# Reshaping a minibinder against a Phd/YefM antitoxin

The surface covered by this binder is a mostly helical stretch of mixed nonpolar and charged side chains. It lies in the second half of the target sequence, which comes from a Jiangella type II toxin-antitoxin system Phd/YefM family antitoxin and may be just one domain of it.

Target sequence: MSEMPVQDAKDHLSEVISRATSTGEVIYLTDHGERLAAIMPAERAAVLDGLLAVEEFEAEHGPIPVDEARKARDVLVREGVITD

Starting minibinder, 94 residues: SRARRIQDALLILMRYHLSEAREELERALESGAPRRARLRAIARIIRRIRRIGRLYGRLAERNPGVDVEAIREDFRAAGDPLLDQAIRSAALLA

The two are predicted to dock like this:
């Protein structure tokens, strides 16, 4: 991992982006020594977005236990809605 | 009632299959596979999610007394956010 001041990234944005995409690393942007933001390859950001959506789905709906799903399927088979 | 038992079972099973699609998406996003292979996997997941919505909508429609709108609304609440995220992830990887 690496970091640089925000102003340095601003002054050399294209070069910073090329470095992140070519190496795959995250580059933290600092101000007064504090990490405020990060530049990363878009592919890595896409993975993070997907994982966050997964967490929202789990928080909102919860996982369905396998035995509950089996019972639901058995109801549908018994009632003739689906075939086994 | 029979219709209510069917309706409850459809909701449970639909949510279960959406959860499986979510797990597939997580695996595809975390995969070390080449970008093209991951894109193909996500495309299959998008189609699977859409098929789940169509299947459970049709099953509800075919069974008298089942509240079809309840099934469709549940899919919109649980499935659409997952579908949107899969589409966004594919677009960013492309």
């Amino acid at each position: 991992m690496s970091e640089m001041p925000v102003q340095d990234a601003k002054d050399h944005l294209s070069e910073v982006i090329s470095r992140a995409t070519s190496t795959g690393e995250v580059i933290y942007l600092t101000d007064h020594g504090e990490r405020l933001a990060a530049i990363m390859p878009a592919e890595r950001a896409a993975v993070l977005d997907g994982l966050l959506a997964v967490e929202e789905f789990e928080a909102e709906h919860g996982p369905i236990p396998v035995d509950e799903a089996r019972k639901a399927r058995d109801v549908l088979v018994r009632e003739g809605v689906i075939t086994d | 009632s029979r219709a209510r038992r069917i309706q409850d079972a459809l909701l449970i099973l639909m949510r279960y299959h959406l959860s499986e699609a979510r797990e597939e998406l997580e695996r595809a996003l975390e995969s070390g596979a080449p970008r093209r292979a991951r894109l193909r996997a996500i495309a299959r997941i998008i189609r699977r999610i859409r098929r789940i919505g169509r299947l459970y909508g049709r099953l509800a429609e075919r069974n008298p007394g089942v509240d079809v709108e309840a099934i469709r609304e549940d899919f919109r609440a649980a499935g659409d956010p997952l579908l949107d995220q899969a589409i966004r992830s594919a677009a960013l990887l492309a």

Nothing here was measured; every structure and outcome is a prediction. Each mutant carried changes to the binder and was compared with the reference, the best design so far. The first reference was the starting design, which the modelling could not place reliably on the target.

## 1. Ile12→His and Asn63→Leu

Ile12→His with Asn63→Leu made the binder a worse predicted partner for the target. The changes lay in its first helix and a loop, respectively. Neither mutant nor reference had a dependable placement, so contacts offered no explanation.

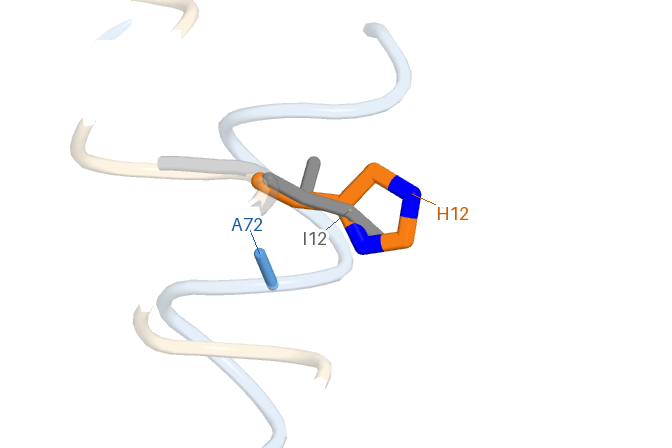
Ile12→His near target Ala72, with the reference overlaid on the mutant's pose, the old side chain gray, the new one orange and target residues blue. Throughout, dashed lines are the polar contacts of just the one model drawn; only those that persist from model to model count as bonds in the text.

## 2. Ala9→Asp and Leu59→Val

With Ala9→Asp and Leu59→Val, predicted binding suffered. The pair added a charge to the first helix and shortened a nonpolar side chain in the second. The placement stayed uncertain, leaving the cause unknown.

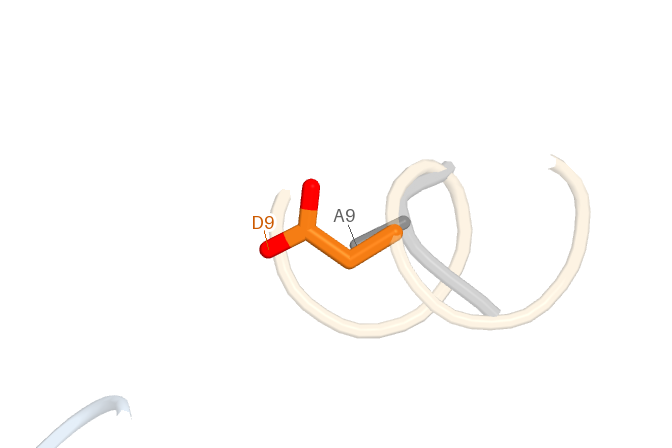
Ala9→Asp, with the reference overlaid on the mutant's pose and no target residue near enough to draw.

## 3. Asn63→Tyr

Asn63→Tyr was evaluated for binding, and the prediction was unfavorable. An aromatic ring at this loop position did not settle the binder onto the target, so again there were no trustworthy contacts to interpret.

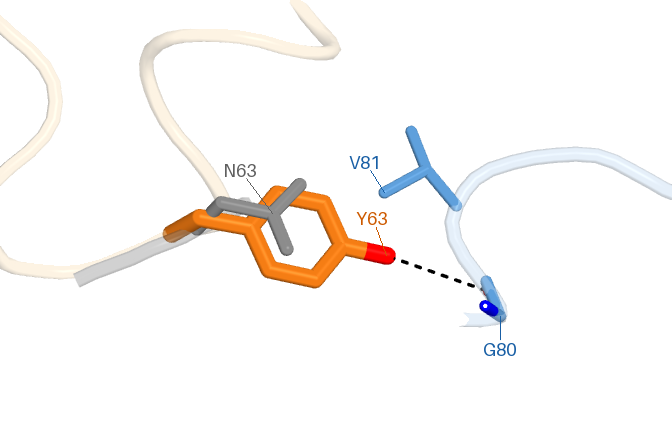
Asn63→Tyr near target Gly80 and Val81, with the reference overlaid on the mutant's pose.

## 4. Leu10→Val and Arg35→Ile

Leu10→Val with Arg35→Ile left the binder's expected binding about the same. A pose did emerge, with Val10 in the first helix resting against target Leu76, while Ile35 in the second made no consistent contact. The starting design remained the reference.

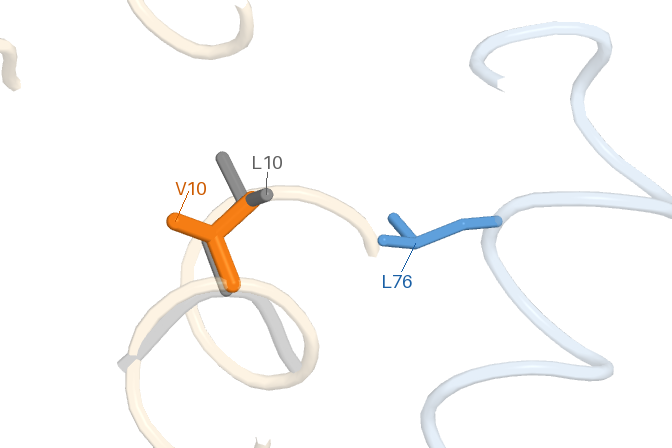
Leu10→Val beside target Leu76, with the reference overlaid on the mutant's pose.

## 5. Gln85→Trp and Ser89→Thr

With Gln85→Trp and Ser89→Thr, both in the third helix, predicted binding improved. The binder now had a defined placement, with Trp85 against target Val47 and Leu51 and Thr89 making no lasting contact. A broad ring plausibly covered those nonpolar residues better than a polar amide could, though neither change was tested alone. This mutant became the reference.

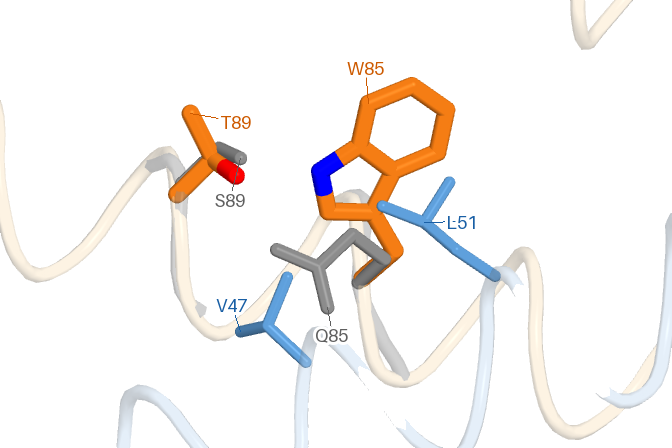
Gln85→Trp and Ser89→Thr with target Val47 and Leu51, the previous reference overlaid on the mutant's pose.

## 6. Arg2→Gln and Ile12→Tyr

The computed verdict on Arg2→Gln with Ile12→Tyr was unfavorable. In the reference's first helix, Arg2 formed a salt bridge with target Glu79 and a hydrogen bond to its backbone, while Ile12 lay against target Glu68 and Ala72. The mutant could no longer be placed reliably. Lost charge pairing or crowding by the ring might have been responsible.

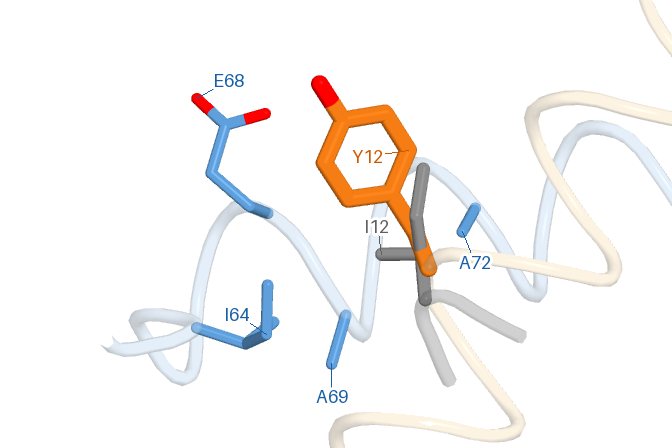
Ile12→Tyr among target Ile64, Glu68, Ala69 and Ala72.

## 7. Ala78→Tyr

Ala78→Tyr made the binder bind far better in the prediction. This third-helix alanine had touched only target Phe57. Tyrosine kept that contact and reached target Glu58, packing against it and forming a hydrogen bond. A ring with a polar tip apparently suited this pairing of aromatic and acidic neighbors. Further along, target Val47 lost contact with binder Trp85 and gained binder Leu92. The change was carried into the reference.

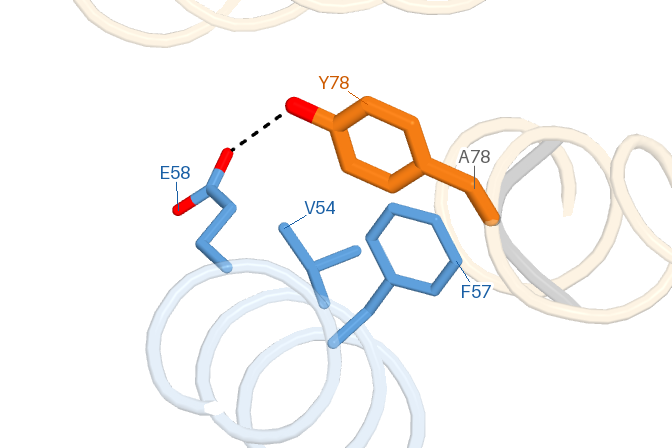
Ala78→Tyr beside target Val54, Phe57 and Glu58.

## 8. Arg15→Tyr and Arg22→Gln

Under Arg15→Tyr and Arg22→Gln, both in the first helix, modelled binding suffered badly. Tyr15 touched target Phe57, His61 and Ile64 just as arginine had. Gln22 met target Val54 but replaced the salt bridge to target Glu58 with a hydrogen bond, and binder Tyr78 lost its hold on that glutamate. Disruption around Glu58 was a likely cause, though either change could have contributed.

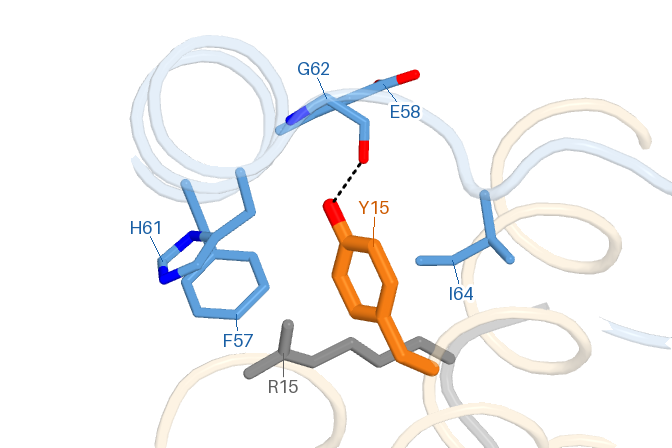
Arg15→Tyr with target Phe57, Glu58, His61 and Ile64.

## 9. Arg22→His and Thr89→Leu

For Arg22→His with Thr89→Leu, the predicted effect was unfavorable. Like glutamine, His22 touched target Val54 and offered target Glu58 a hydrogen bond instead of a salt bridge. Leu89 packed against target Val47, which threonine had only grazed, but binder Ile12 and Arg15 slipped away from target Ile64. Both mutants at position 22 thus suggested that its positive charge mattered.

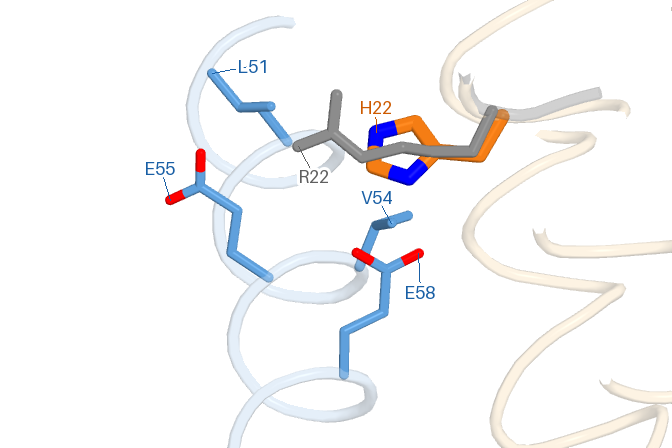
Arg22→His near target Leu51, Val54, Glu55 and Glu58.

## 10. Asp74→Glu and Leu82→Glu

Asp74→Glu with Leu82→Glu made the binder's predicted binding far worse. In the third helix, Asp74 had brushed target Phe57 and Leu82 had rested on target Val54. The mutant had no dependable placement. Putting a carboxylate against valine, close to the target's acidic Glu58, seemed the likelier problem.

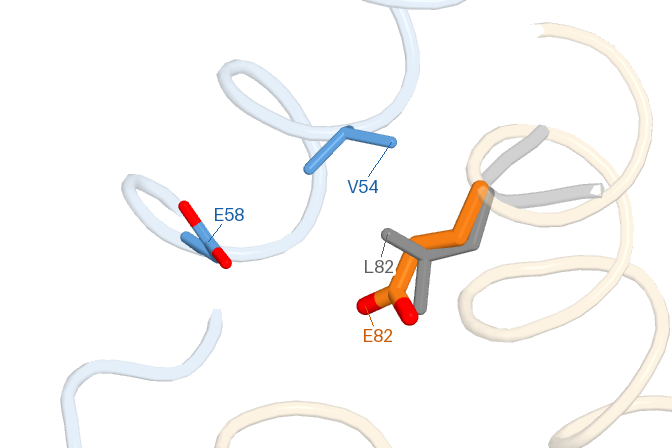
Leu82→Glu near target Val54 and Glu58, with the mutant overlaid on the reference's pose.

## 11. Asp84→Leu

With Asp84→Leu, expected binding was essentially unaffected. The third-helix aspartate had only skimmed target Ala46 and Gly50, whereas leucine packed against both and against target Asp49. The fuller contact brought no clear gain, and the reference stayed.

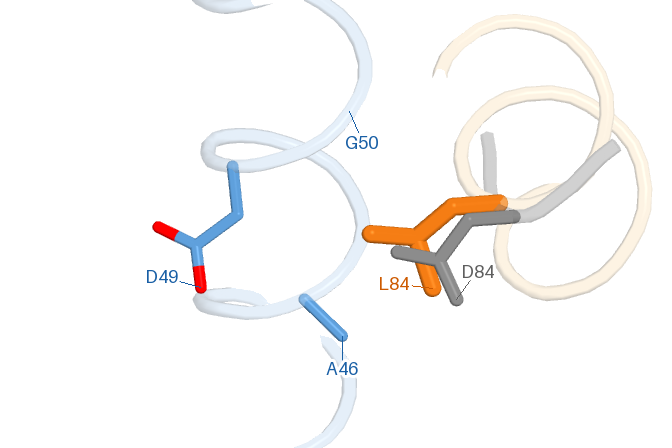
Asp84→Leu facing target Ala46, Asp49 and Gly50.

## 12. Arg2→Tyr and Arg5→Ser

The computed call on Arg2→Tyr with Arg5→Ser was neutral. Both arginines lost their salt bridges to target Glu79. Tyr2 still lay against it, while Ser5 made only glancing contact with target Val75 and Arg78. Ion pairs at the start of the binder's first helix evidently added little, perhaps because water competed for them. The reference was kept.

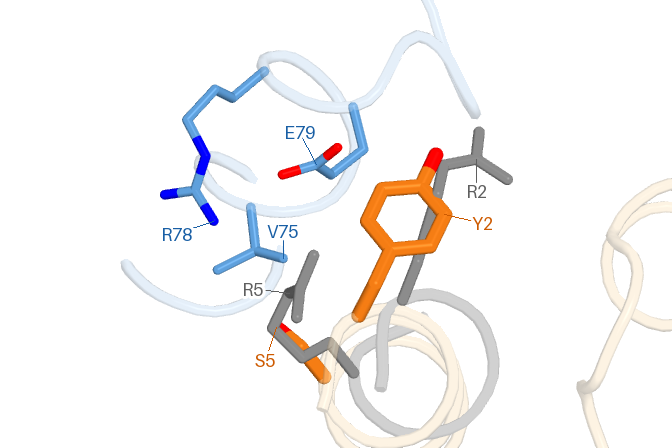
Arg2→Tyr and Arg5→Ser near target Val75, Arg78 and Glu79.

## 13. Trp85→Met

After Trp85→Met, the binder was predicted to bind no differently. Tryptophan had covered target Gly50 and Leu51, and methionine kept only Leu51. Other contacts shifted, with binder Arg22 and Tyr78 reaching target Val54 and binder Arg88 forming a salt bridge to target Glu43. A flexible nonpolar side chain could apparently stand in for the ring, but the reference retained tryptophan.

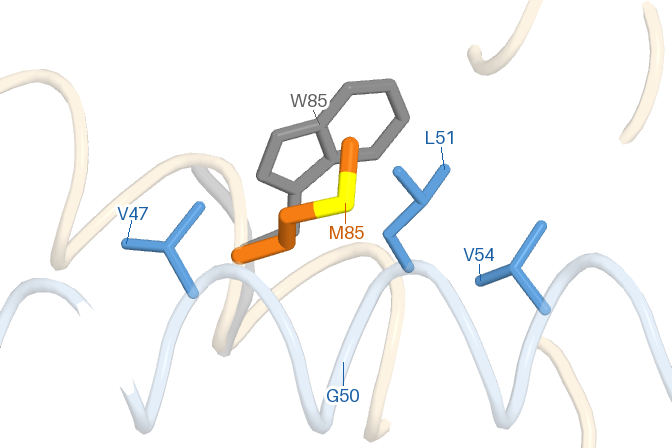
Trp85→Met with target Val47, Gly50, Leu51 and Val54.

## 14. Asp84→Leu and Arg88→Ser

When Asp84→Leu was paired with Arg88→Ser, predicted binding improved. Leu84 again turned a light touch into packing on target Ala46, Asp49 and Gly50. One helical turn away, Ser88 contacted target Ala46 and Val47 as arginine had, while binder Leu92 lost Val47. Since Leu84 alone had been neutral, the gain came from serine or the combination. A smaller side chain may have let the helices sit more comfortably, though the contacts did not establish this. Both changes entered the reference.

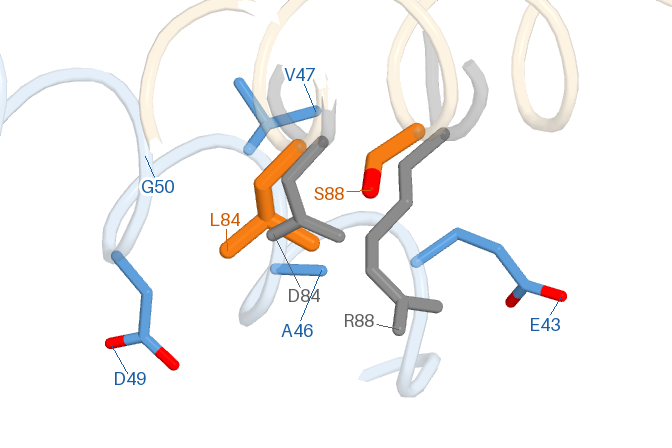
Asp84→Leu and Arg88→Ser with target Glu43, Ala46, Val47, Asp49 and Gly50.

## 15. Ile6→Asp and Leu82→Phe

Ile6→Asp with Leu82→Phe was judged strongly unfavorable in the modelling. Ile6, in the first helix, had packed on target Glu79 and Val81, and Leu82 on target Val54. The mutant lost any reliable placement. Aspartate may have repelled Glu79, or phenylalanine may have been too bulky for leucine's spot.

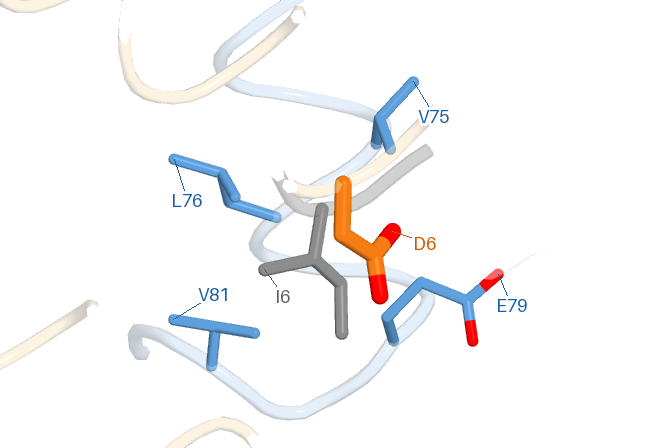
Ile6→Asp near target Val75, Leu76, Glu79 and Val81, with the mutant overlaid on the reference's pose.

## 16. Arg2→Ala

Arg2→Ala left the binder's predicted binding about where it was. Alanine hardly reached target Glu79, giving up both the salt bridge and the backbone hydrogen bond. Arg2 therefore looked dispensable, which pointed to Ile12→Tyr as the probable trouble in mutant 6. The reference stood.

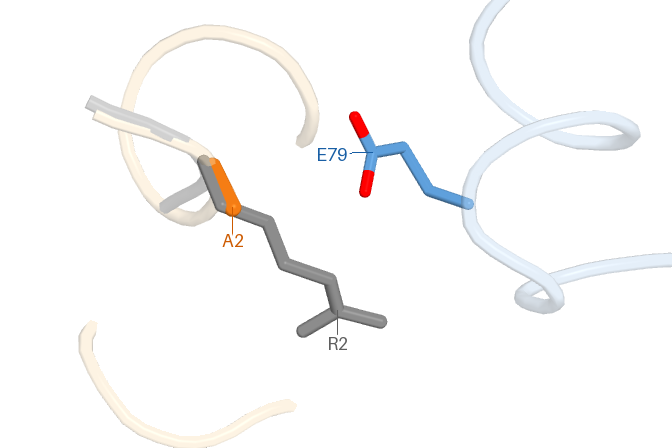
Arg2→Ala beside target Glu79.

## The resulting design

The best design overall was mutant 14, carrying Ala78→Tyr, Asp84→Leu, Gln85→Trp, Arg88→Ser and Ser89→Thr, all in the third helix. It was predicted to bind far better than the starting design, with a confidently modelled interface.

Final sequence: SRARRIQDALLILMRYHLSEAREELERALESGAPRRARLRAIARIIRRIRRIGRLYGRLAERNPGVDVEAIREDFRAYGDPLLLWAISTAALLA

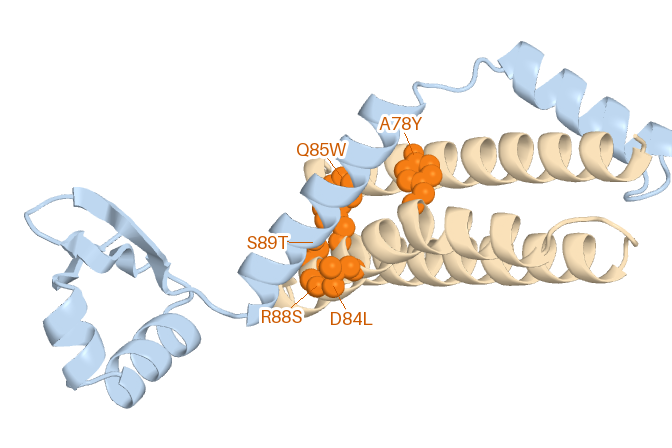
The final complex, with the target pale blue, the binder pale orange and side chains that differ from the start as orange spheres.

## What this target wants

The predictions favored a largely nonpolar third helix along the target's Ala46 to Glu58 stretch. The clearest preference was tyrosine at binder position 78, packing on target Phe57 and hydrogen-bonding to target Glu58. They also favored leucine at 82 against target Val54, tryptophan or methionine at 85 against target Leu51, and leucine at 84 together with a small serine at 88 over target Ala46.

In the first helix, they favored keeping Arg22 paired with target Glu58 and Arg15 near target His61, along with isoleucines at 6 and 12 against target Val81 and Ala72, respectively. This evidence came from paired changes and was less certain. The binder's salt bridges to target Glu79 appeared optional.

The changes to avoid, by these predictions, were acids at nonpolar contact positions such as 6 and 82, rings in place of Ile12 or Leu82, and anything that loosened the binder's hold on target Glu58.